# Designing an antibody Fv against a Myxococcales carrier domain-containing protein

The target is a carrier domain-containing protein from a Myxococcales bacterium: MNELDKVALEALAARVAREPSALVPEQRLEEDLRLGSKGLFLLALEVGDALGRVMTFDALATIRTVGDFMALVRSAPTDDEAFQGEPVPSLVPSFVAASSG

The starting Fv, numbered sequentially along each chain, is: VH: EVKLLESGPGLVQPSQTLSLTCTVSGFSLTNSAISWVRQPPGKGLEWIAAINQDGTTEYNSALKSRLSINRDTSKSQVFLKMNSLQTEDTAIYFCTRDKYNAPLDYWGPGTMVTVSS VL: DIQMTQSPPSLSASLGDKVTITCQASQDVDDILAWYQQKPGKAPRQLIRYAELLILGTPSRFSGSGSGRDFSFSISNVASEDIASYYCLQYNSGYTFGAGTKLEIK

This is the structural model for those sequences.
């Protein structure tokens, strides 16, 4: 198990309150581990910070299993390689929904 | 190594126009947004303006009529102008970086602007 | 625009205490809220983003929670180096800071 895999697996295990050894690639993140889209996003940010890699919203939308997440971590570009560092919508508010409230 | 550094006039008179420069290094302005945040002495932080990686701009709605922000990506510089200065505009002005999902992660040391006659 | 109501404006703690600071948004900002520490004479430093995610290097005695409109920030086991002002920032729609909380050690 390489360093990328170790960091990603330990962070996932901690977030879902399991031992790293109890996680297998076929487990579904939401249905089996109760990790919803917000939790997955926060996990990706945590792992990305630790590894210097960028996992985008679009990439995260494609994964469903532990194995999918691990593969994404391995293939994610480094900060230097990522030209698709699109700003979060909150950085470029064309219409401030808050001001309408 | 990411660095941001503000420069400005220090002391200005009311009704004048403030011009501030943020010089950055260690990253490209085409890959990150830059925000300006100010802090009056003894008071809180106020976000005032941003220029995004694609060159689009955003302004604090209360200040928008007096603000403009521009950049020169080849010189790694961002420029802030504020018209019609008043004494209430006295503050430390910071420039700070925005990056994908990391709001305001690196800050300059700030530059003090005093508006006084 | 979104207003952020931060309280208290100041608090005094003894070493080892647990302190809690709150921010309330005028409308739903999901969990898109950050916390900053500013020591006297220094630029702010981000401690937490997305309400609960600690920035790499943030001591584990700092924590954040909340979603929607109501958010909390806590320091357990307060230390002398925690003397600072603390600010929340909503970044869901534009950027709005809370008014800040000054922490003093008595």
């Amino acid at each position: 198990m390489n360093e990328l895999d170790k960091v990603a697996l330990e962070a996932l295990a901690a977030r879902v309150a399991r031992e790293p050894s109890a996680l297998v690639p076929e487990q579904r993140l939401e249905e089996d581990l109760r990790l919803g889209s917000k939790g997955l996003f926060l996990l990706a940010l945590e792992v990305g910070d630790a590894l210097g890699r960028v996992m985008t919203f679009d990439a995260l939308a494609t994964i469903r299993t532990v194995g999918d997440f691990m593969a994404l971590v391995r293939s994610a570009p480094t900060d230097d390689e990522a030209f698709q560092g699109e700003p979060v919508p909150s950085l470029v508010p064309s219409f401030v929904a808050a001001s309408s409230g | 190594e990411v660095k941001l550094l503000e420069s400005g006039p220090g002391l200005v008179q009311p009704s004048q126009t403030l011009s501030l420069t943020c010089t950055v290094s260690g990253f490209s302005l085409t890959n990150s947004a830059i925000s300006w945040v100010r802090q009056p002495p003894g008071k809180g932080l106020e976000w005032i303006a941003a220029i995004n990686q694609d060159g689009t701009t955003e302004y604090n709605s209360a200040l928008k009529s007096r603000l403009s922000i521009n950049r020169d990506t080849s010189k790694s510089q961002v420029f802030l102008k504020m018209n019609s200065l008043q004494t209430e505009d006295t503050a430390i002005y910071f420039c700070t970086r925005d990056k994908y999902n990391a709001p305001l992660d690196y800050w300059g040391p700030g530059t003090m602007v005093t508006v006084s006659s | 625009d979104i207003q952020m109501t931060q309280s208290p404006p100041s608090l005094s703690a003894s070493l080892g205490d647990k302190v809690t600071i709150t921010c309330q948004a005028s409308q739903d900002v999901d969990d898109i809220l950050a916390w900053y520490q500013q020591k006297p004479g220094k630029a702010p430093r981000q401690l937490i983003r997305y309400a609960e995610l600690l920035i790499l290097g943030t001591p584990s005695r700092f924590s954040g929670s909340g979603s929607g409109r109501d958010f909390s920030f806590s320091i357990s086991n307060v230390a002398s180096e925690d003397i600072a002002s603390y600010y929340c920032l909503q970044y869901n729609s534009g950027y709005t800071f809370g008014a800040g909380t000054k922490l003093e050690i008595k």

Every structure and binding effect here is a model's prediction, plausible but unmeasured.

## Trial 1

Q: What happens on changing heavy-chain aspartate 54 to tyrosine, heavy-chain tyrosine 100 to isoleucine and light-chain tyrosine 95 to phenylalanine?

A: Predicted affinity decreases, so the starting design stays. Heavy-chain Tyr100, in CDR-H3, rests against target Val54 and Thr56 and hydrogen-bonds to the Phe57 backbone, whereas the other replaced residues make little or no contact. Isoleucine cannot supply that side-chain bond, but the variant has no reliable pose and the cause remains open.

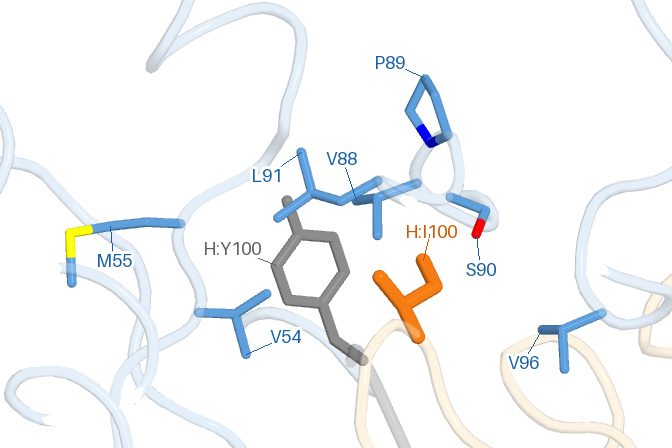
Heavy-chain tyrosine 100 to isoleucine near target Val54 and Leu91, with the old side chain gray, the new orange and target residues blue. Throughout, dashed lines are the polar contacts of just the one model drawn; the text counts only contacts that most of the models share.

## Trial 2

Q: What about heavy-chain asparagine 101 to tyrosine with light-chain isoleucine 32 to alanine?

A: Predicted affinity increases, and both changes are kept. In CDR-H3, Asn101 only grazes the target. In a shifted pose, Tyr101 lies against the target's helical Phe41 and Leu45 and hydrogen-bonds to the Phe57 backbone. An aromatic ring with a polar tip plausibly suits this hydrophobic patch beside exposed backbone. Light-chain position 32 makes no steady contact either way, though it could contribute indirectly.

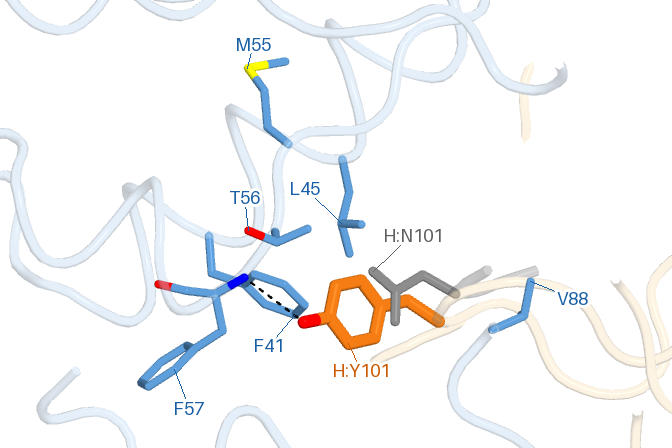
Heavy-chain asparagine 101 to tyrosine beside target Phe41, Leu45 and Phe57.

## Trial 3

Q: How does the light chain fare with leucine 54 to arginine, isoleucine 55 to serine and asparagine 92 to threonine?

A: These raise predicted affinity and all carry forward. Their own contacts do not explain it: CDR-L2 positions 54 and 55 stay off the target, and CDR-L3 Thr92 merely brushes target Val92. A shift in pose may help, bringing light-chain Ala32 against target Val92 and letting light-chain Tyr50 hydrogen-bond to the target's Leu91 backbone.

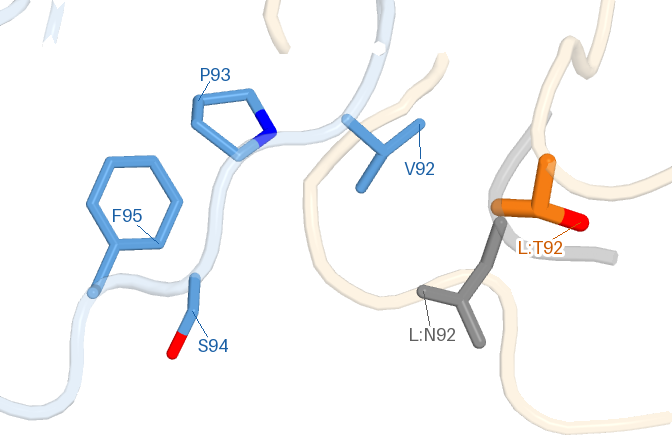
Light-chain asparagine 92 to threonine near target Val92, Pro93 and Phe95.

## Trial 4

Q: What does heavy-chain tyrosine 100 to isoleucine do alone?

A: It increases predicted affinity and joins the best design so far. Isoleucine keeps target Val54 and Phe83, exchanging Thr56 and Pro89 for Leu91. A branched hydrocarbon seems well matched to these nonpolar loop residues. The pose shifts too, adding heavy-chain contacts at some cost to light-chain ones. This change was also in trial 1, so its companions or the surrounding design presumably mattered there.

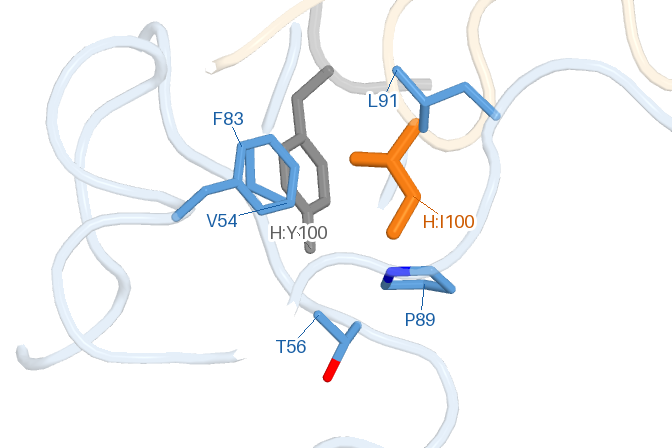
Heavy-chain tyrosine 100 to isoleucine among target Val54, Phe83 and Leu91.

## Trial 5

Q: What follows from heavy-chain glycine 26 to asparagine, asparagine 31 to threonine and serine 32 to aspartate, all in CDR-H1?

A: Predicted affinity falls, and the changes are dropped. Asn31 hydrogen-bonds to the target's Asp80 backbone and contacts Phe83, while Thr31 only skims target Asp79 and Asp80. The new heavy-chain Asp32 makes no steady contact and adds negative charge near this acidic stretch. Either could contribute.

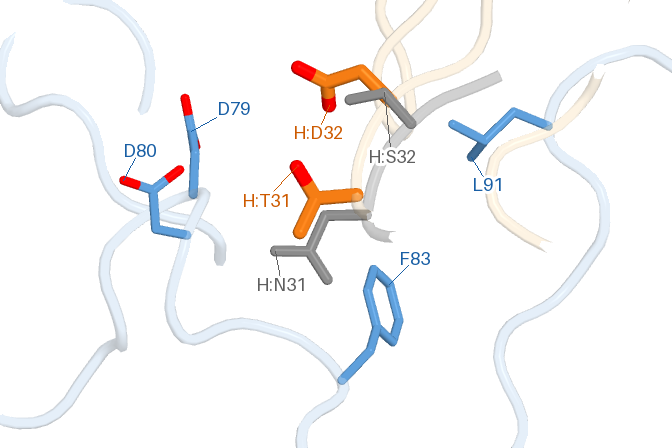
Heavy-chain asparagine 31 to threonine and serine 32 to aspartate near target Asp79, Asp80 and Phe83.

## Trial 6

Q: Suppose we change heavy-chain tyrosine 101 to leucine and light-chain aspartate 31 to alanine?

A: Predicted affinity drops sharply, and neither is kept. No dependable pose emerges. Leucine lacks the ring and hydroxyl that seem to suit target Phe41, Leu45 and Phe57, and alanine cannot reproduce the salt bridge from CDR-L1 Asp31 to target Lys38. These possible costs cannot be separated.

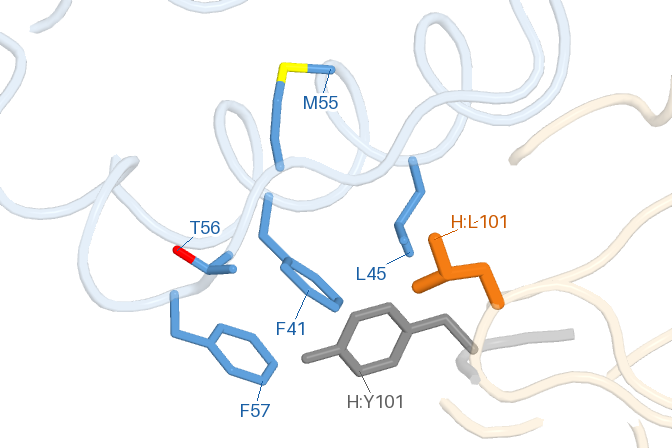
Heavy-chain tyrosine 101 to leucine beside target Phe41, Leu45 and Phe57.

## Trial 7

Q: What comes of heavy-chain asparagine 52 to aspartate, lysine 99 to serine and tyrosine 101 to phenylalanine?

A: A large decrease in predicted affinity rules out the set, and the model cannot place it confidently. CDR-H2 Asn52 hydrogen-bonds to target Ser90 and the Leu91 and Val92 backbone, but aspartate cannot donate such bonds. Serine forfeits Lys99's salt bridge to target Asp79, and phenylalanine lacks Tyr101's hydroxyl. Any of these might matter.

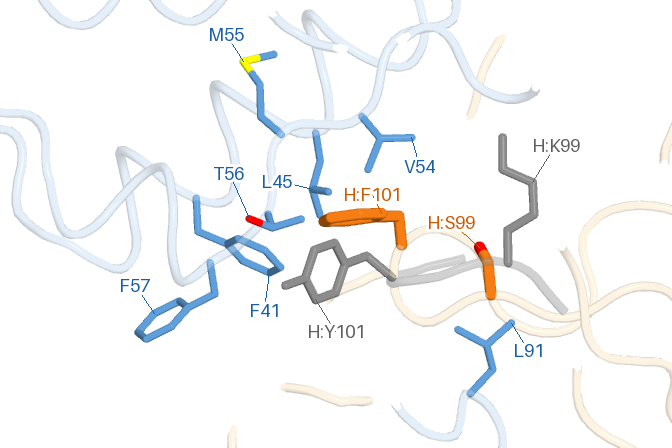
Heavy-chain tyrosine 101 to phenylalanine and lysine 99 to serine, overlaid on the earlier pose near target Phe41, Val54 and Phe57.

## Trial 8

Q: What if we change heavy-chain alanine 50 to methionine and light-chain glutamate 52 to methionine?

A: Predicted affinity decreases greatly, and both are discarded. CDR-H2 Ala50 sits against target Val92, but the larger methionine loses that contact, perhaps for lack of room. CDR-L2 Met52 hardly reaches target Leu42, where glutamate rested. The pose shifts, and other heavy-chain contacts with target Ser90, Leu91 and Phe95 disappear.

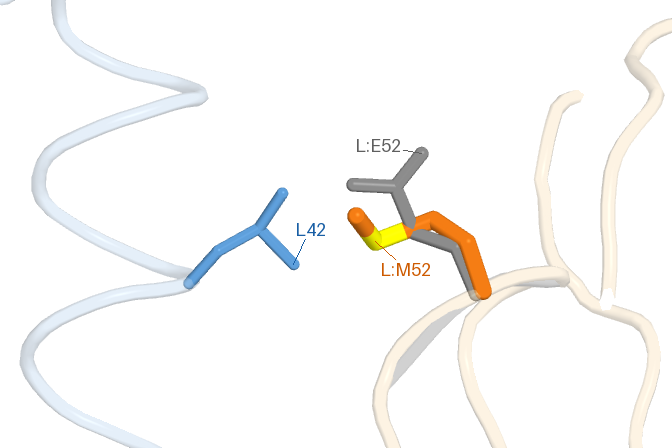
Light-chain glutamate 52 to methionine near target Leu42, with the old binder overlaid on the new pose.

## Trial 9

Q: How about heavy-chain asparagine 52 to tryptophan with heavy-chain aspartate 105 to phenylalanine?

A: Predicted affinity rises, making this the best design so far. Neither new ring contacts the target steadily, and Asn52's hydrogen bonds vanish, so local contacts do not explain the gain. It may come from the altered pose, in which heavy-chain Ile100 and Tyr101 meet target Pro89 and heavy-chain Pro103 meets target Leu91.

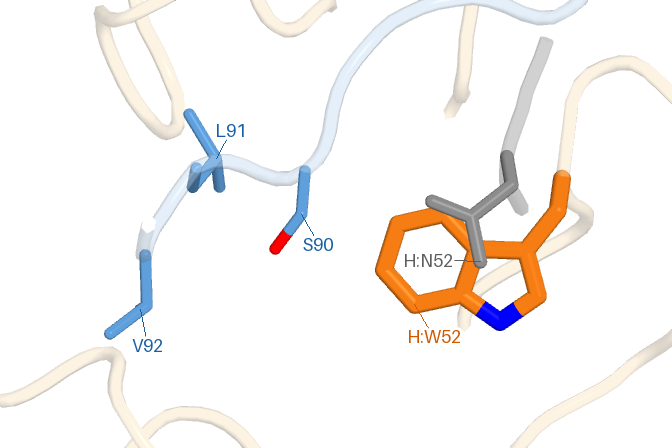
Heavy-chain asparagine 52 to tryptophan near target Ser90, Leu91 and Val92.

## Trial 10

Q: Where do heavy-chain tyrosine 101 to arginine and light-chain leucine 53 to glutamine lead?

A: Predicted affinity falls steeply, and both are rejected. Tyr101 and CDR-L2 Leu53 together cover target Phe41, Leu42 and Leu45. Charged or polar replacements probably suit this greasy helix face poorly, although no trustworthy pose is available to show it.

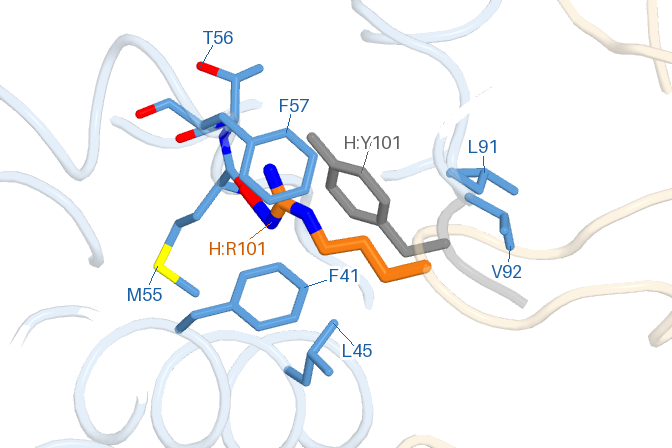
Heavy-chain tyrosine 101 to arginine near target Phe41, Leu45 and Phe57.

## Trial 11

Q: What is the effect of light-chain tyrosine 50 to phenylalanine?

A: It lowers predicted affinity, so tyrosine stays. The CDR-L2 ring still lies against target Phe41, Leu42 and Leu45, but the hydrogen bond to the target's Leu91 backbone is gone. Since only a hydroxyl is removed, that bond is the likely explanation.

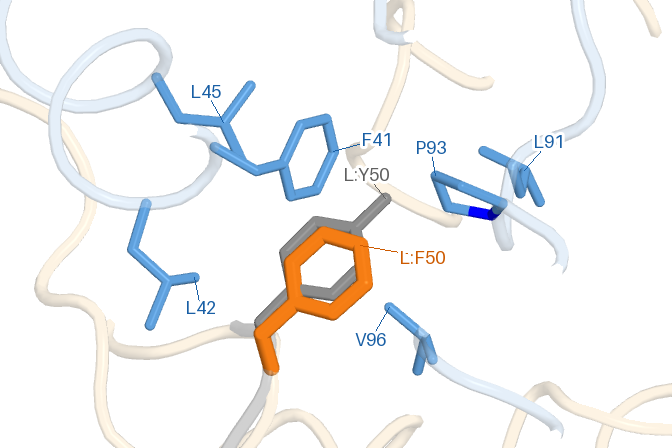
Light-chain tyrosine 50 to phenylalanine among target Phe41, Leu42, Leu45 and Leu91.

## Trial 12

Q: What results from heavy-chain tyrosine 101 to valine, light-chain aspartate 31 to glutamate and light-chain threonine 92 to glutamate?

A: Predicted affinity is far lower, and none is retained. The pose is unresolved. Valine is probably too short to span target Phe41, Leu45 and Pro89 as tyrosine does. Glu31 keeps the charge that pairs with target Lys38 but alters its reach, and Glu92 adds charge near target Val92. Their separate effects are unknown.

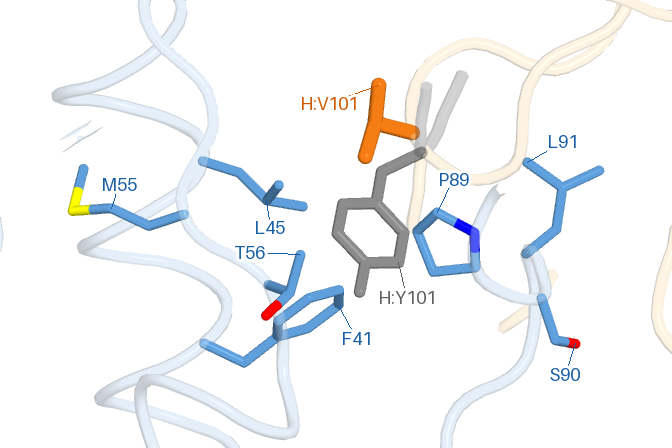
Heavy-chain tyrosine 101 to valine, overlaid on the earlier pose near target Phe41, Leu45 and Pro89.

## Trial 13

Q: And heavy-chain tyrosine 101 to lysine by itself?

A: This strongly decreases predicted affinity, so Tyr101 remains. No convincing pose is found, and here the loss traces to one position. Lysine can donate hydrogen bonds, but it presumably pays for bringing a charge, without a ring, to target Phe41 and Leu45.

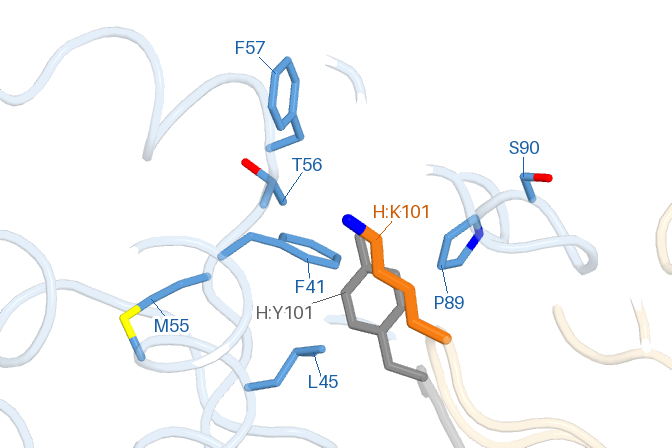
Heavy-chain tyrosine 101 to lysine near target Phe41, Leu45 and Phe57.

## Trial 14

Q: What happens with heavy-chain aspartate 98 to glutamate, heavy-chain proline 103 to glycine and light-chain serine 55 to threonine?

A: A steep fall in predicted affinity leaves the best design so far unchanged. Glycine loses Pro103's contact with target Leu91 and may loosen CDR-H3, while the other changed positions touch only lightly before and after. The shifted pose also loses heavy-chain contacts with target Pro89 and light-chain Tyr50's hydrogen bond.

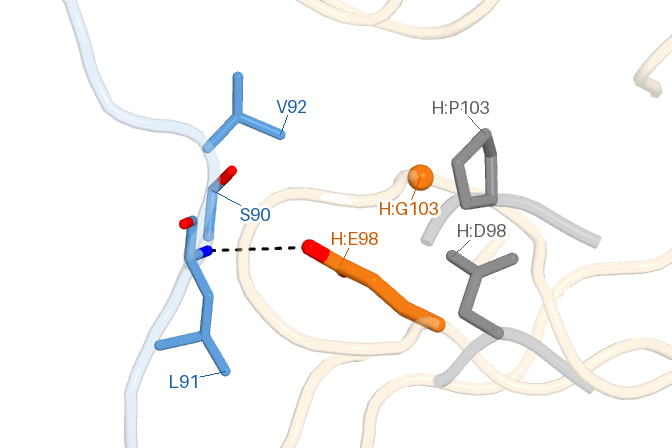
Heavy-chain aspartate 98 to glutamate and proline 103 to glycine near target Ser90, Leu91 and Val92.

## Trial 15

Q: How do heavy-chain glutamine 53 to leucine and light-chain serine 55 to lysine fare?

A: Predicted affinity decreases, and neither is adopted. CDR-H2 Leu53 contacts target Val88 just as glutamine does. Lys55 forms no salt bridge with target Asp49, which serine brushes. Light-chain Leu53 loses target Leu42, but other contacts appear, so the cause is unclear.

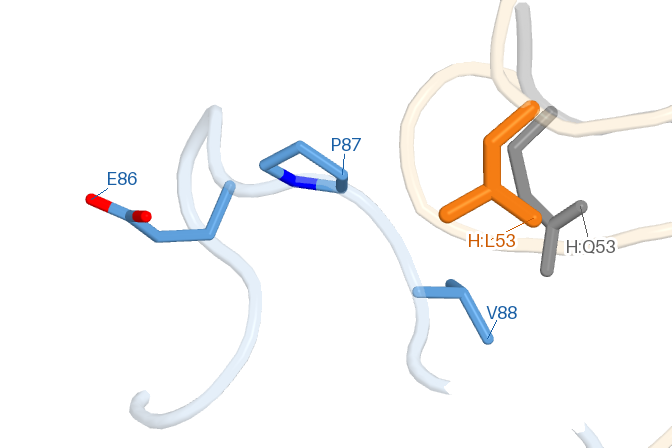
Heavy-chain glutamine 53 to leucine near target Glu86, Pro87 and Val88.

## What this target wants

The best design overall comes from trial 9, with a confidently modelled interface and much higher predicted affinity than the start: VH: EVKLLESGPGLVQPSQTLSLTCTVSGFSLTNSAISWVRQPPGKGLEWIAAIWQDGTTEYNSALKSRLSINRDTSKSQVFLKMNSLQTEDTAIYFCTRDKIYAPLFYWGPGTMVTVSS VL: DIQMTQSPPSLSASLGDKVTITCQASQDVDDALAWYQQKPGKAPRQLIRYAELRSLGTPSRFSGSGSGRDFSFSISNVASEDIASYYCLQYTSGYTFGAGTKLEIK

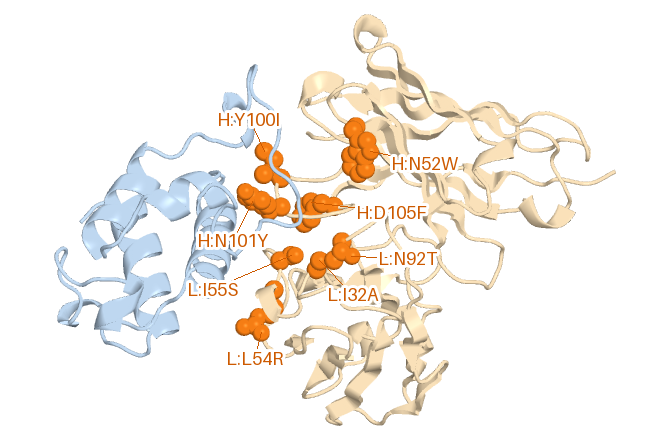
The final complex, with the target pale blue, the binder pale orange and side chains that differ from the start as orange spheres.

The predictions favor tyrosines at heavy-chain 101 and light-chain 50, each covering the target helix around Phe41 and Leu45 while hydrogen-bonding to backbone, at target Phe57 and Leu91 respectively. They favor nonpolar side chains nearby: heavy-chain Ile100 against target Val54, Phe83 and Pro89, heavy-chain Pro103 and light-chain Tyr91 and Tyr95 against target Leu91, and light-chain Leu53 against target Leu42 and Leu45.

Charges fit where they have partners. Light-chain Asp31 pairs with target Lys38, and heavy-chain Lys99 and light-chain framework Arg49 pair with target Asp49, though none is tested alone.

The clearest things to avoid, by these predictions, are lysine in place of heavy-chain Tyr101 and removal of light-chain Tyr50's hydroxyl. With less certainty, because the changes come in groups, they also disfavor other replacements of heavy-chain Tyr101, a polar residue at light-chain 53, bulk at heavy-chain 50 and glycine at heavy-chain 103.